# Swapping side chains on a minibinder for an EthD domain-containing protein

The target was an EthD domain-containing protein from Sphingomonadales.

Target sequence: MTIKLMAIYATPDDTAAFEQHYETVHTPLVEKIPGLASLKITRSRQRLMGDRDIYLVAEMAFRDQATFDRAMASDENNAAGRDLANFAKGKVTLLIAED

Starting binder sequence: SFSLQIAELKSLKEKFTDGEDKKNVQEAIDYLSQEKAEPAIQKLMKVVKANPPDDPVVIKVKGVANTVNVIGHLYGLV

Folding the sequences together gives this model.
């Protein structure tokens, strides 16, 4: 059972600033998280219907629950999570998913 | 709010037998009820430091402390 940490971002106030920080600061921090099997980044292209504003979805996959729990406890995950306040205040939803 | 973290900590508290560990988890719950992220984290980290780092329950407590820290930064509570 794969566990996923999902970060869902609404449209930033300043898209260029968001993208620069995300690429140069945030993504490198996420890539240090122990046990991370994959990071998948999907940007919305066009809304077809619905009222939720979704700009970017990041999927951080972990192979099992034990690996995920260790990742959540890690200093690297704490640092990546703390960085959200630098570029995504009021714009990010975090959730835990499984497949 | 910290209601999800409080619920998880209540469940985790029941898995500790040590009185000081239970007290520290309860005090963290009480601080989170008051929206006080930093003192809650301090109490949870006392539990983490007092126990084997590979204990699955302790790992979950540390994960909750990290999540409280992230929420605190996002809402300006730390």
């Amino acid at each position: 059972m794969t566990i996923k940490l999902m970060a869902i971002y609404a449209t930033p106030d300043d898209t260029a600033a968001f993208e620069q920080h995300y690429e140069t600061v945030h993504t490198p921090l996420v890539e240090k998280i122990p046990g991370l099997a994959s990071l998948k980044i999907t940007r919305s292209r066009q809304r077809l219907m619905g009222d939720r504003d979704i700009y970017l979805v990041a999927e951080m996959a972990f192979r099992d629950q034990a690996t995920f729990d260790r990742a959540m406890a890690s200093d690297e995950n704490n640092a990546a999570g703390r960085d959200l306040a630098n570029f995504a205040k009021g714009k990010v939803t975090l959730l835990i998913a499984e497949d | 709010s910290f209601s999800l973290q409080i619920a998880e900590l209540k469940s985790l508290k029941e898995k500790f037998t040590d009185g000081e560990d239970k007290k520290n988890v309860q005090e963290a719950i009480d601080y989170l009820s008051q929206e006080k992220a930093e003192p809650a984290i301090q109490k949870l980290m006392k539990v983490v430091k007092a126990n084997p780092p590979d204990d699955p329950v302790v790992i979950k407590v540390k994960g909750v402390a990290n999540t409280v820290n992230v929420i605190g930064h996002l809402y300006g509570l730390v």

All structures and binding outcomes here are computed predictions, and none was measured in an experiment.

## Round 1: K60E/L74W

On the binder's fourth helix, K60 formed a salt bridge with target D69, while L74 nestled against target L84, A85 and V92. The K60E/L74W variant's predicted engagement with the target fell sharply, so the starting design remained the reference.

The variant could not be placed on the target with confidence. Glutamate may have repelled the aspartate, and tryptophan may have been too bulky, but their effects could not be separated.

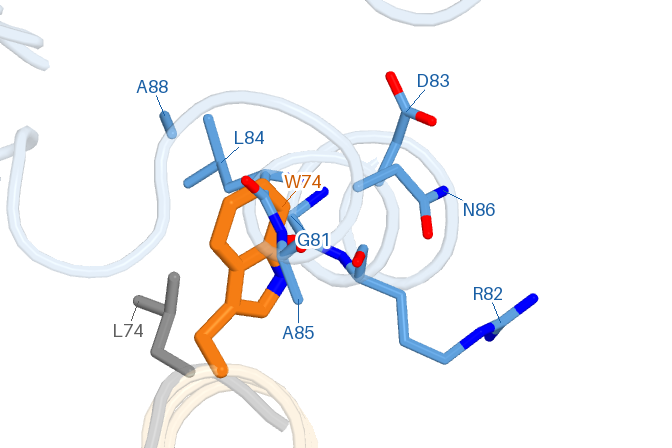
L74W near target L84, A85 and A88, with the variant laid onto the earlier design's pose (old side chain gray, new one orange, target residues blue). Here and below, any dashes link polar atoms that lie close in one sampled model; the text follows the consensus of the predictions, so the two can differ.

## Round 2: K62R

Binder K62, on the same helix, lay against target A73, hydrogen-bonded to its backbone and formed a salt bridge with target D75. Predicted affinity following K62R was about level with the reference, which stayed in place.

Arginine reproduced all those contacts, suggesting that either long, positive side chain suited the site.

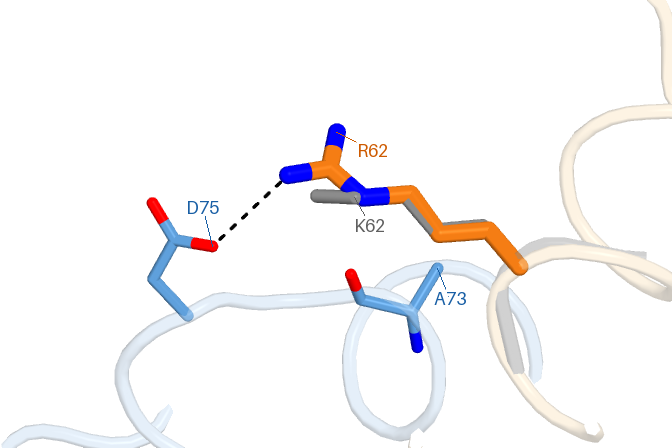
K62R beside target A73 and D75.

## Round 3: I59V/K60G

Binder I59 rested on target D69 and R70, next to the K60 salt bridge. I59V/K60G was predicted to disfavor complex formation and was dropped.

Valine kept the same neighbors, but glycine made no lasting contact. The missing salt bridge and glycine's weak helix propensity are plausible causes, though the smaller valine may have contributed.

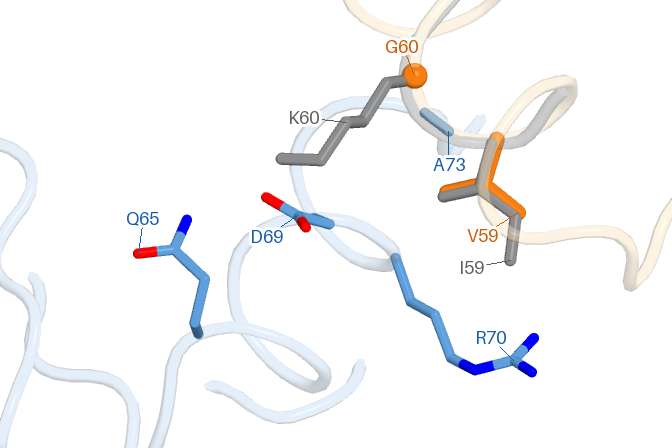
I59V/K60G with target Q65, D69, R70 and A73.

## Round 4: K62Y/L74F

Aromatic rings replaced binder K62, the partner of target A73 and D75, and binder L74, which touched target L84, A85 and V92. The variant's modelled engagement faded badly, and the reference held.

Tyrosine hydrogen-bonded to target D75, but the salt bridge and the bond to the A73 backbone were gone. Phenylalanine kept target V92 while trading L84 and A85 for A88, K89 and G90. Either the lost charge or the shifted packing could have been costly.

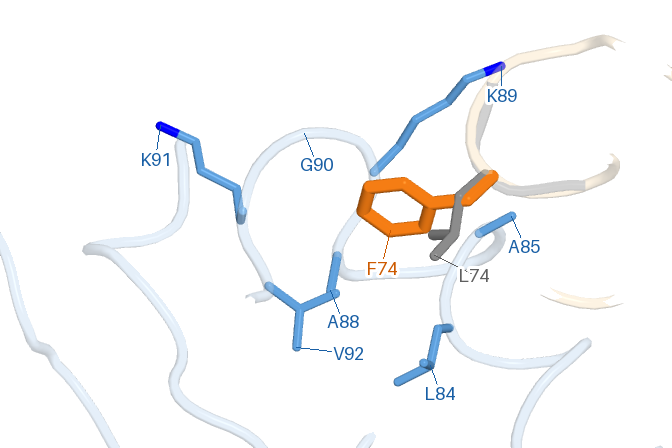
L74F among target L84, A85, A88, K89, G90 and V92.

## Round 5: G63F

Binder G63, also on the fourth helix, only grazed target M72 and A73. Expected affinity following G63F was essentially maintained, and the swap was not adopted.

The ring settled against target F68 and M72, while binder K60 stopped packing against target D69. The new hydrophobic contact may have been offset by that loss.

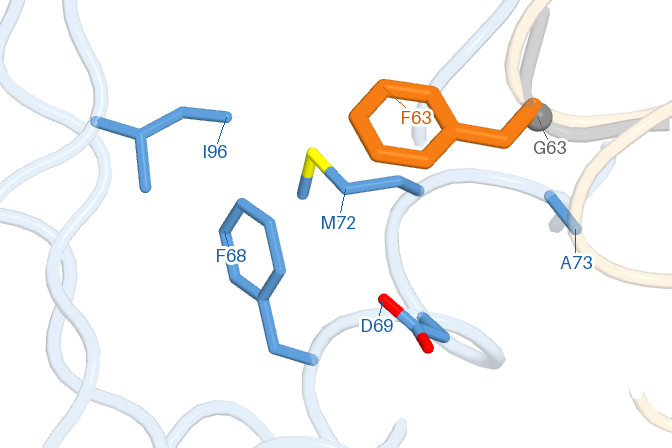
G63F near target F68, D69, M72 and A73.

## Round 6: K62I/L74I

Isoleucine replaced both binder K62, with its polar links to target A73 and D75, and binder L74, which met target L84, A85 and V92. K62I/L74I strongly disfavored complex formation in the prediction and was discarded.

Binder I62 still touched target A73 but made no polar bonds, and I74 reached only target L84. Binder N66 also lost its hydrogen bond to the target S74 backbone. The thinner polar network is a likely cause, though neither swap was tested alone.

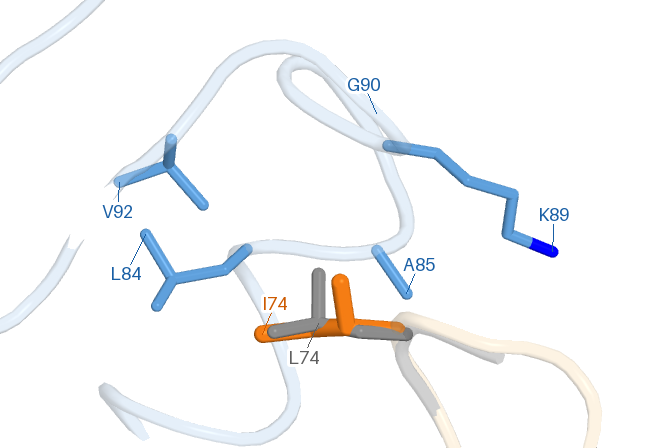
L74I with target L84, A85 and V92.

## Round 7: N66A

Midway along the binding helix, N66 hydrogen-bonded to the backbone of target M72, A73 and S74 and leaned on target N78. The N66A variant's predicted engagement dropped steeply, leaving the reference unchanged.

Alanine merely brushed target M72 and N78. Binder K62 also lost its polar links to target A73 and D75, and binder L74 slipped off target A85. The asparagine amide probably acted as an anchor, gripping exposed backbone and positioning the rest of the helix.

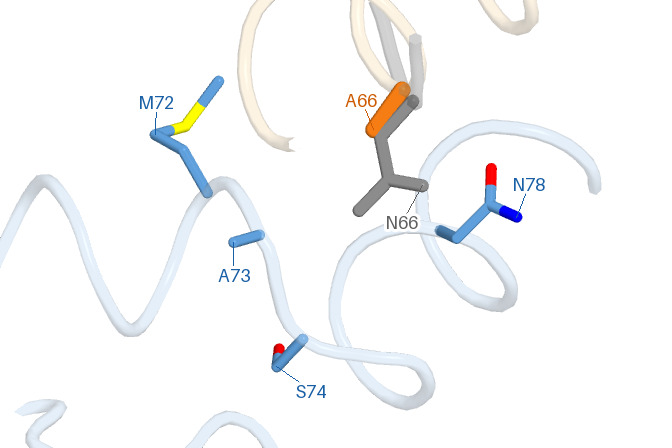
N66A facing target M72, A73, S74 and N78.

## Round 8: I59W/N69S

Binder I59 sat against target D69 and R70. Farther along the helix, binder N69 hydrogen-bonded to target N78 and touched R82. Computed affinity following I59W/N69S decreased greatly, and the pair was set aside.

Tryptophan kept the isoleucine's neighbors, while serine bonded to target R82 and let go of N78. Crowding by the ring or the loss of that link could explain the result.

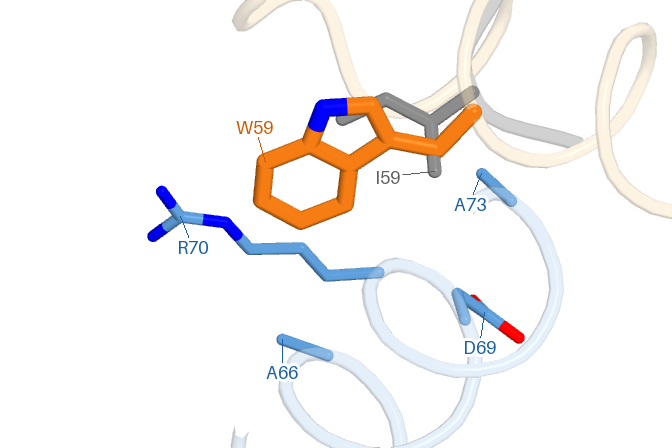
I59W beside target A66, D69, R70 and A73.

## Round 9: N69D

Binder N69, the neighbor of target N78 and R82, became an aspartate. N69D was predicted to strongly favor complex formation, and the variant became the new reference.

The binder's new D69 kept the hydrogen bond to target N78 and added a salt bridge with R82. Aspartate has nearly the same shape as asparagine, so it probably supplied a complementary charge without disturbing the fit.

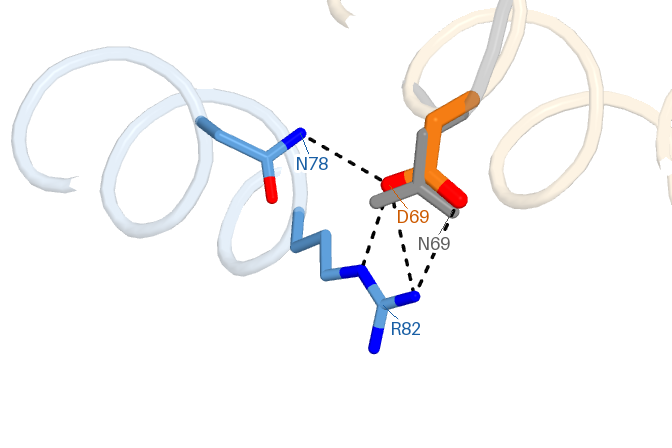
N69D with target N78 and R82.

## Round 10: L74V

Binder L74 spanned helical L84 and A85 and the strand residue V92 on the target. The L74V variant's expected engagement remained steady, so the N69D reference kept its leucine.

Valine touched only target L84, but binder Y75 gained a hydrogen bond to the target V92 backbone, which may have compensated. This tolerance of a smaller branched residue hints that K62I did much of the damage in round 6.

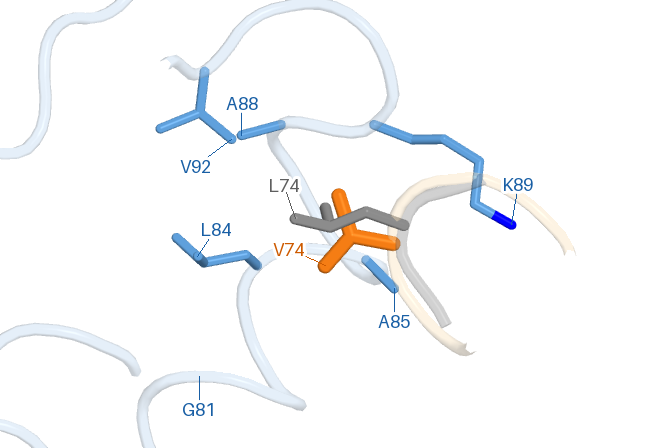
L74V near target L84, A85 and V92.

## Round 11: P53S

P53 lay in a binder loop and had no persistent contact with the target. Predicted affinity following P53S barely moved, and the proline stayed.

Serine made no steady contact either. Any added loop flexibility apparently mattered little to the interface.

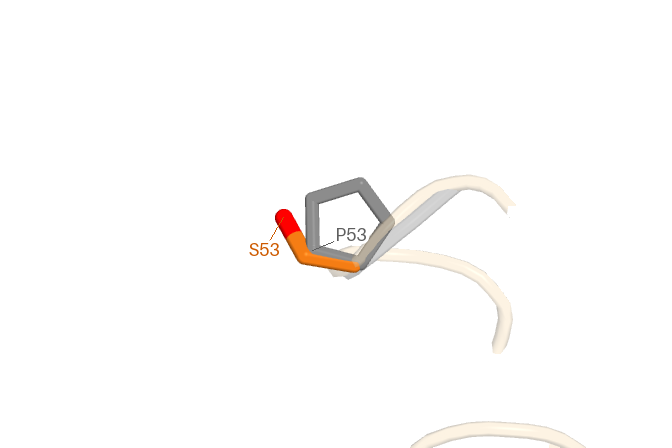
P53S, with no target residue close enough to draw.

## Round 12: K60R/V70D

Binder K60 paired with target D69, and binder V70 covered target G81 from the binding helix. K60R/V70D was computed to disfavor complex formation heavily and was not kept.

Arginine touched target D69 without a salt bridge. The new aspartate stayed over target G81 and hydrogen-bonded to the R82 backbone. Stripping water from a charge in this close-packed spot may have cost more than that bond returned, though the lost bridge could also have mattered.

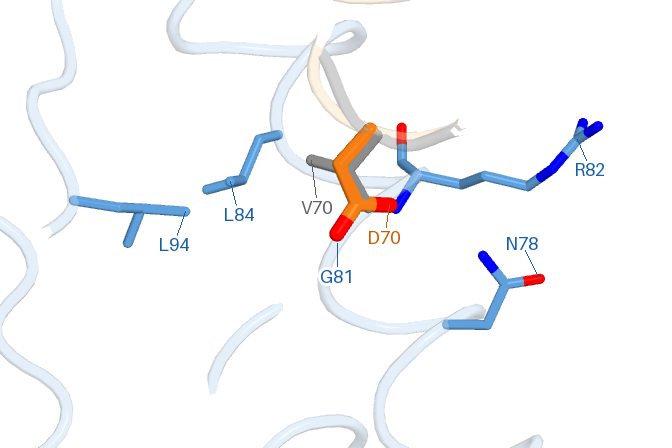
V70D among target N78, G81, R82 and L84.

## Round 13: V70I

Binder V70, resting on target G81, grew by one carbon. The V70I variant's predicted engagement was little changed, and the reference stood.

Isoleucine met the same glycine and found no new partner. A branched, nonpolar side chain of either size seemed adequate to cover this stretch of target backbone.

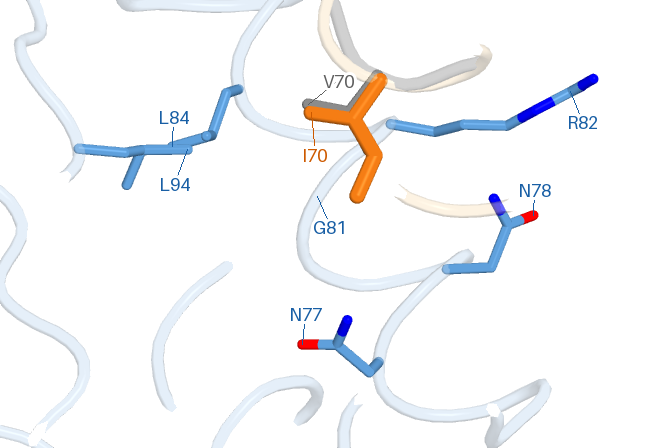
V70I near target N78, G81, R82 and L84.

## Round 14: V61L

Binder V61 belonged to the binding helix but made no lasting target contact. Modelled affinity following V61L was roughly maintained, and the swap was left out.

Leucine also stayed clear of the target, as expected for a conservative change off the contact face.

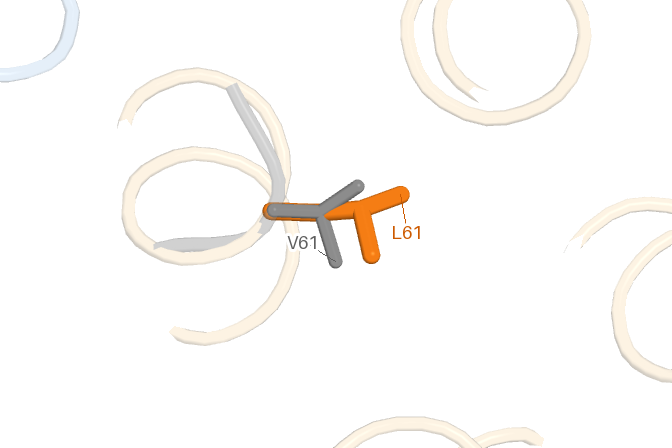
V61L, with no target residue near enough to show.

## Round 15: L74G

This swap removed the binder side chain that lay against target L84, A85 and V92. L74G was predicted to disfavor complex formation, so the reference was retained.

Glycine only skimmed target A85, K89 and G90. Since valine had been tolerated, the position probably needed some nonpolar bulk, though glycine may also have loosened the helix.

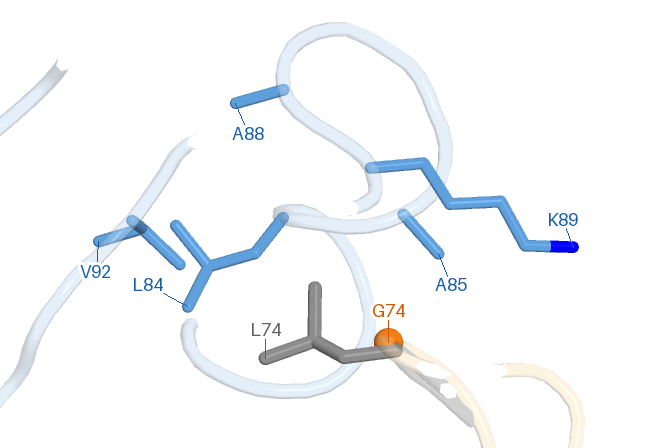
L74G with target L84, A85, K89 and V92.

## Round 16: L4N/V78I

Neither L4, on the binder's first helix, nor V78, at its C-terminus, touched the target consistently. The L4N/V78I variant's predicted engagement intensified, and both swaps joined N69D in a new reference.

The replacements made no steady target contacts either. The interface therefore does not explain the gain, and neither swap can be credited alone.

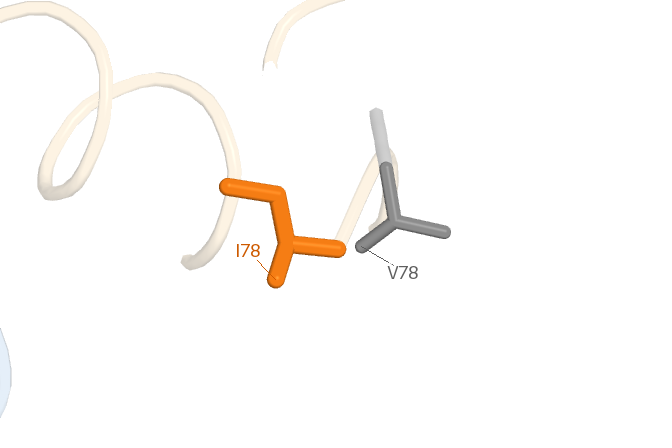
V78I, with no target residue within drawing range.

## Round 17: K62R/D69R

Binder K62 engaged target A73 and D75, while binder D69 bonded to target N78 and paired with R82. Expected affinity following K62R/D69R fell far below the reference, and both swaps were dropped.

Binder R62 preserved the lysine's contacts, as in round 2, where it had been neutral. That points to binder R69, which still bonded to target N78 but lost the salt bridge and put a positive charge near target R82.

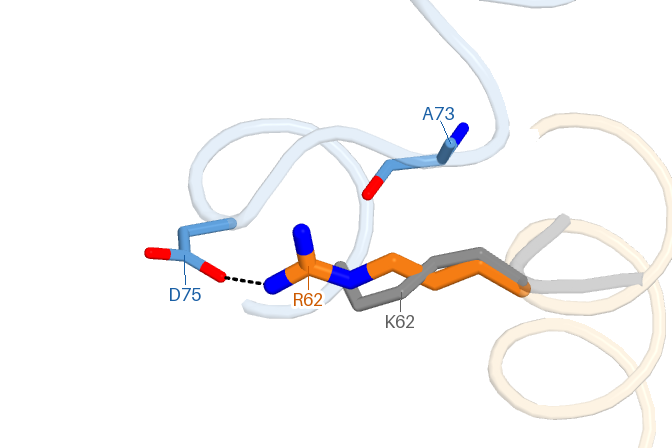
K62R next to target A73 and D75.

## Round 18: K60R/V70H

The swaps fell on binder K60, the partner of target D69, and binder V70, above target G81. K60R/V70H disfavored complex formation in the model and was not carried forward.

This time arginine kept the salt bridge. Histidine spread across target N77, N78, G81 and R82 and hydrogen-bonded to N78, including its backbone. Binder D69 gained packing against target R82 but lost its own bond to N78, and binder L74 picked up target K89. Histidine may have competed with a better interaction, although K60R was never tested alone.

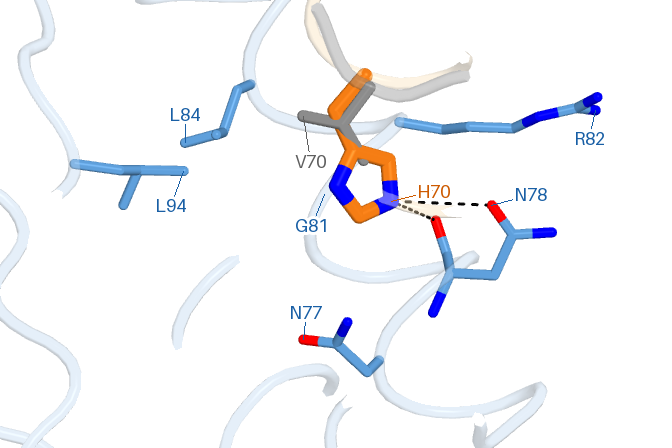
V70H among target N77, N78, G81 and R82.

## The best design

The round 16 reference, L4N/N69D/V78I, was the best overall. It had a confidently modelled interface and was predicted to bind far better than the starting design.

Final binder sequence: SFSNQIAELKSLKEKFTDGEDKKNVQEAIDYLSQEKAEPAIQKLMKVVKANPPDDPVVIKVKGVANTVDVIGHLYGLI

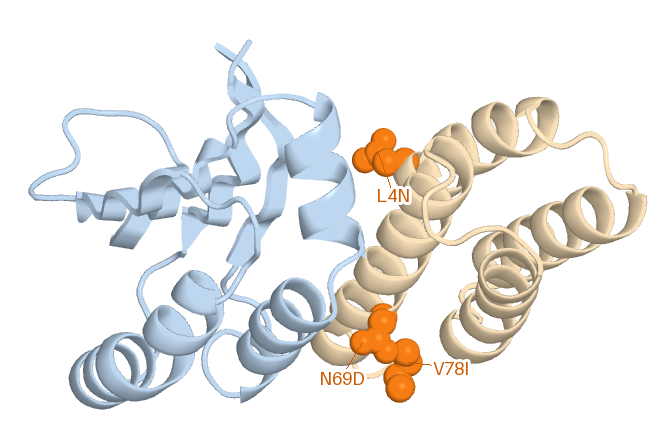
The final complex, with the target pale blue, the binder pale orange and side chains that differ from the start as orange spheres.

## What this target wants from a binder

The predictions favored a single contact helix with well-matched polar groups. Its clearest preferences were asparagine at binder position 66, bonding to the backbone of target M72, A73 and S74, and aspartate at 69, linking target N78 and R82. Lysine or arginine suited position 62, opposite target A73 and D75. Binder I59 and K60 lay against target R70 and D69, though both were only changed in paired swaps, and binder H73, never varied, rested on target R82.

Modest nonpolar side chains were favored elsewhere: valine or isoleucine at binder 70, over target G81, and leucine or valine at 74, by target L84.

The predictions argued against alanine at 66, glycine at 74 and, most likely, a positive charge at 69. Paired swaps also cast doubt on removing the positive charge at 60 or 62, placing polar residues at 70, and putting large rings at 59 or 74. Extra contacts alone did not reliably improve predicted binding, and the best single swap added a complementary charge while preserving shape.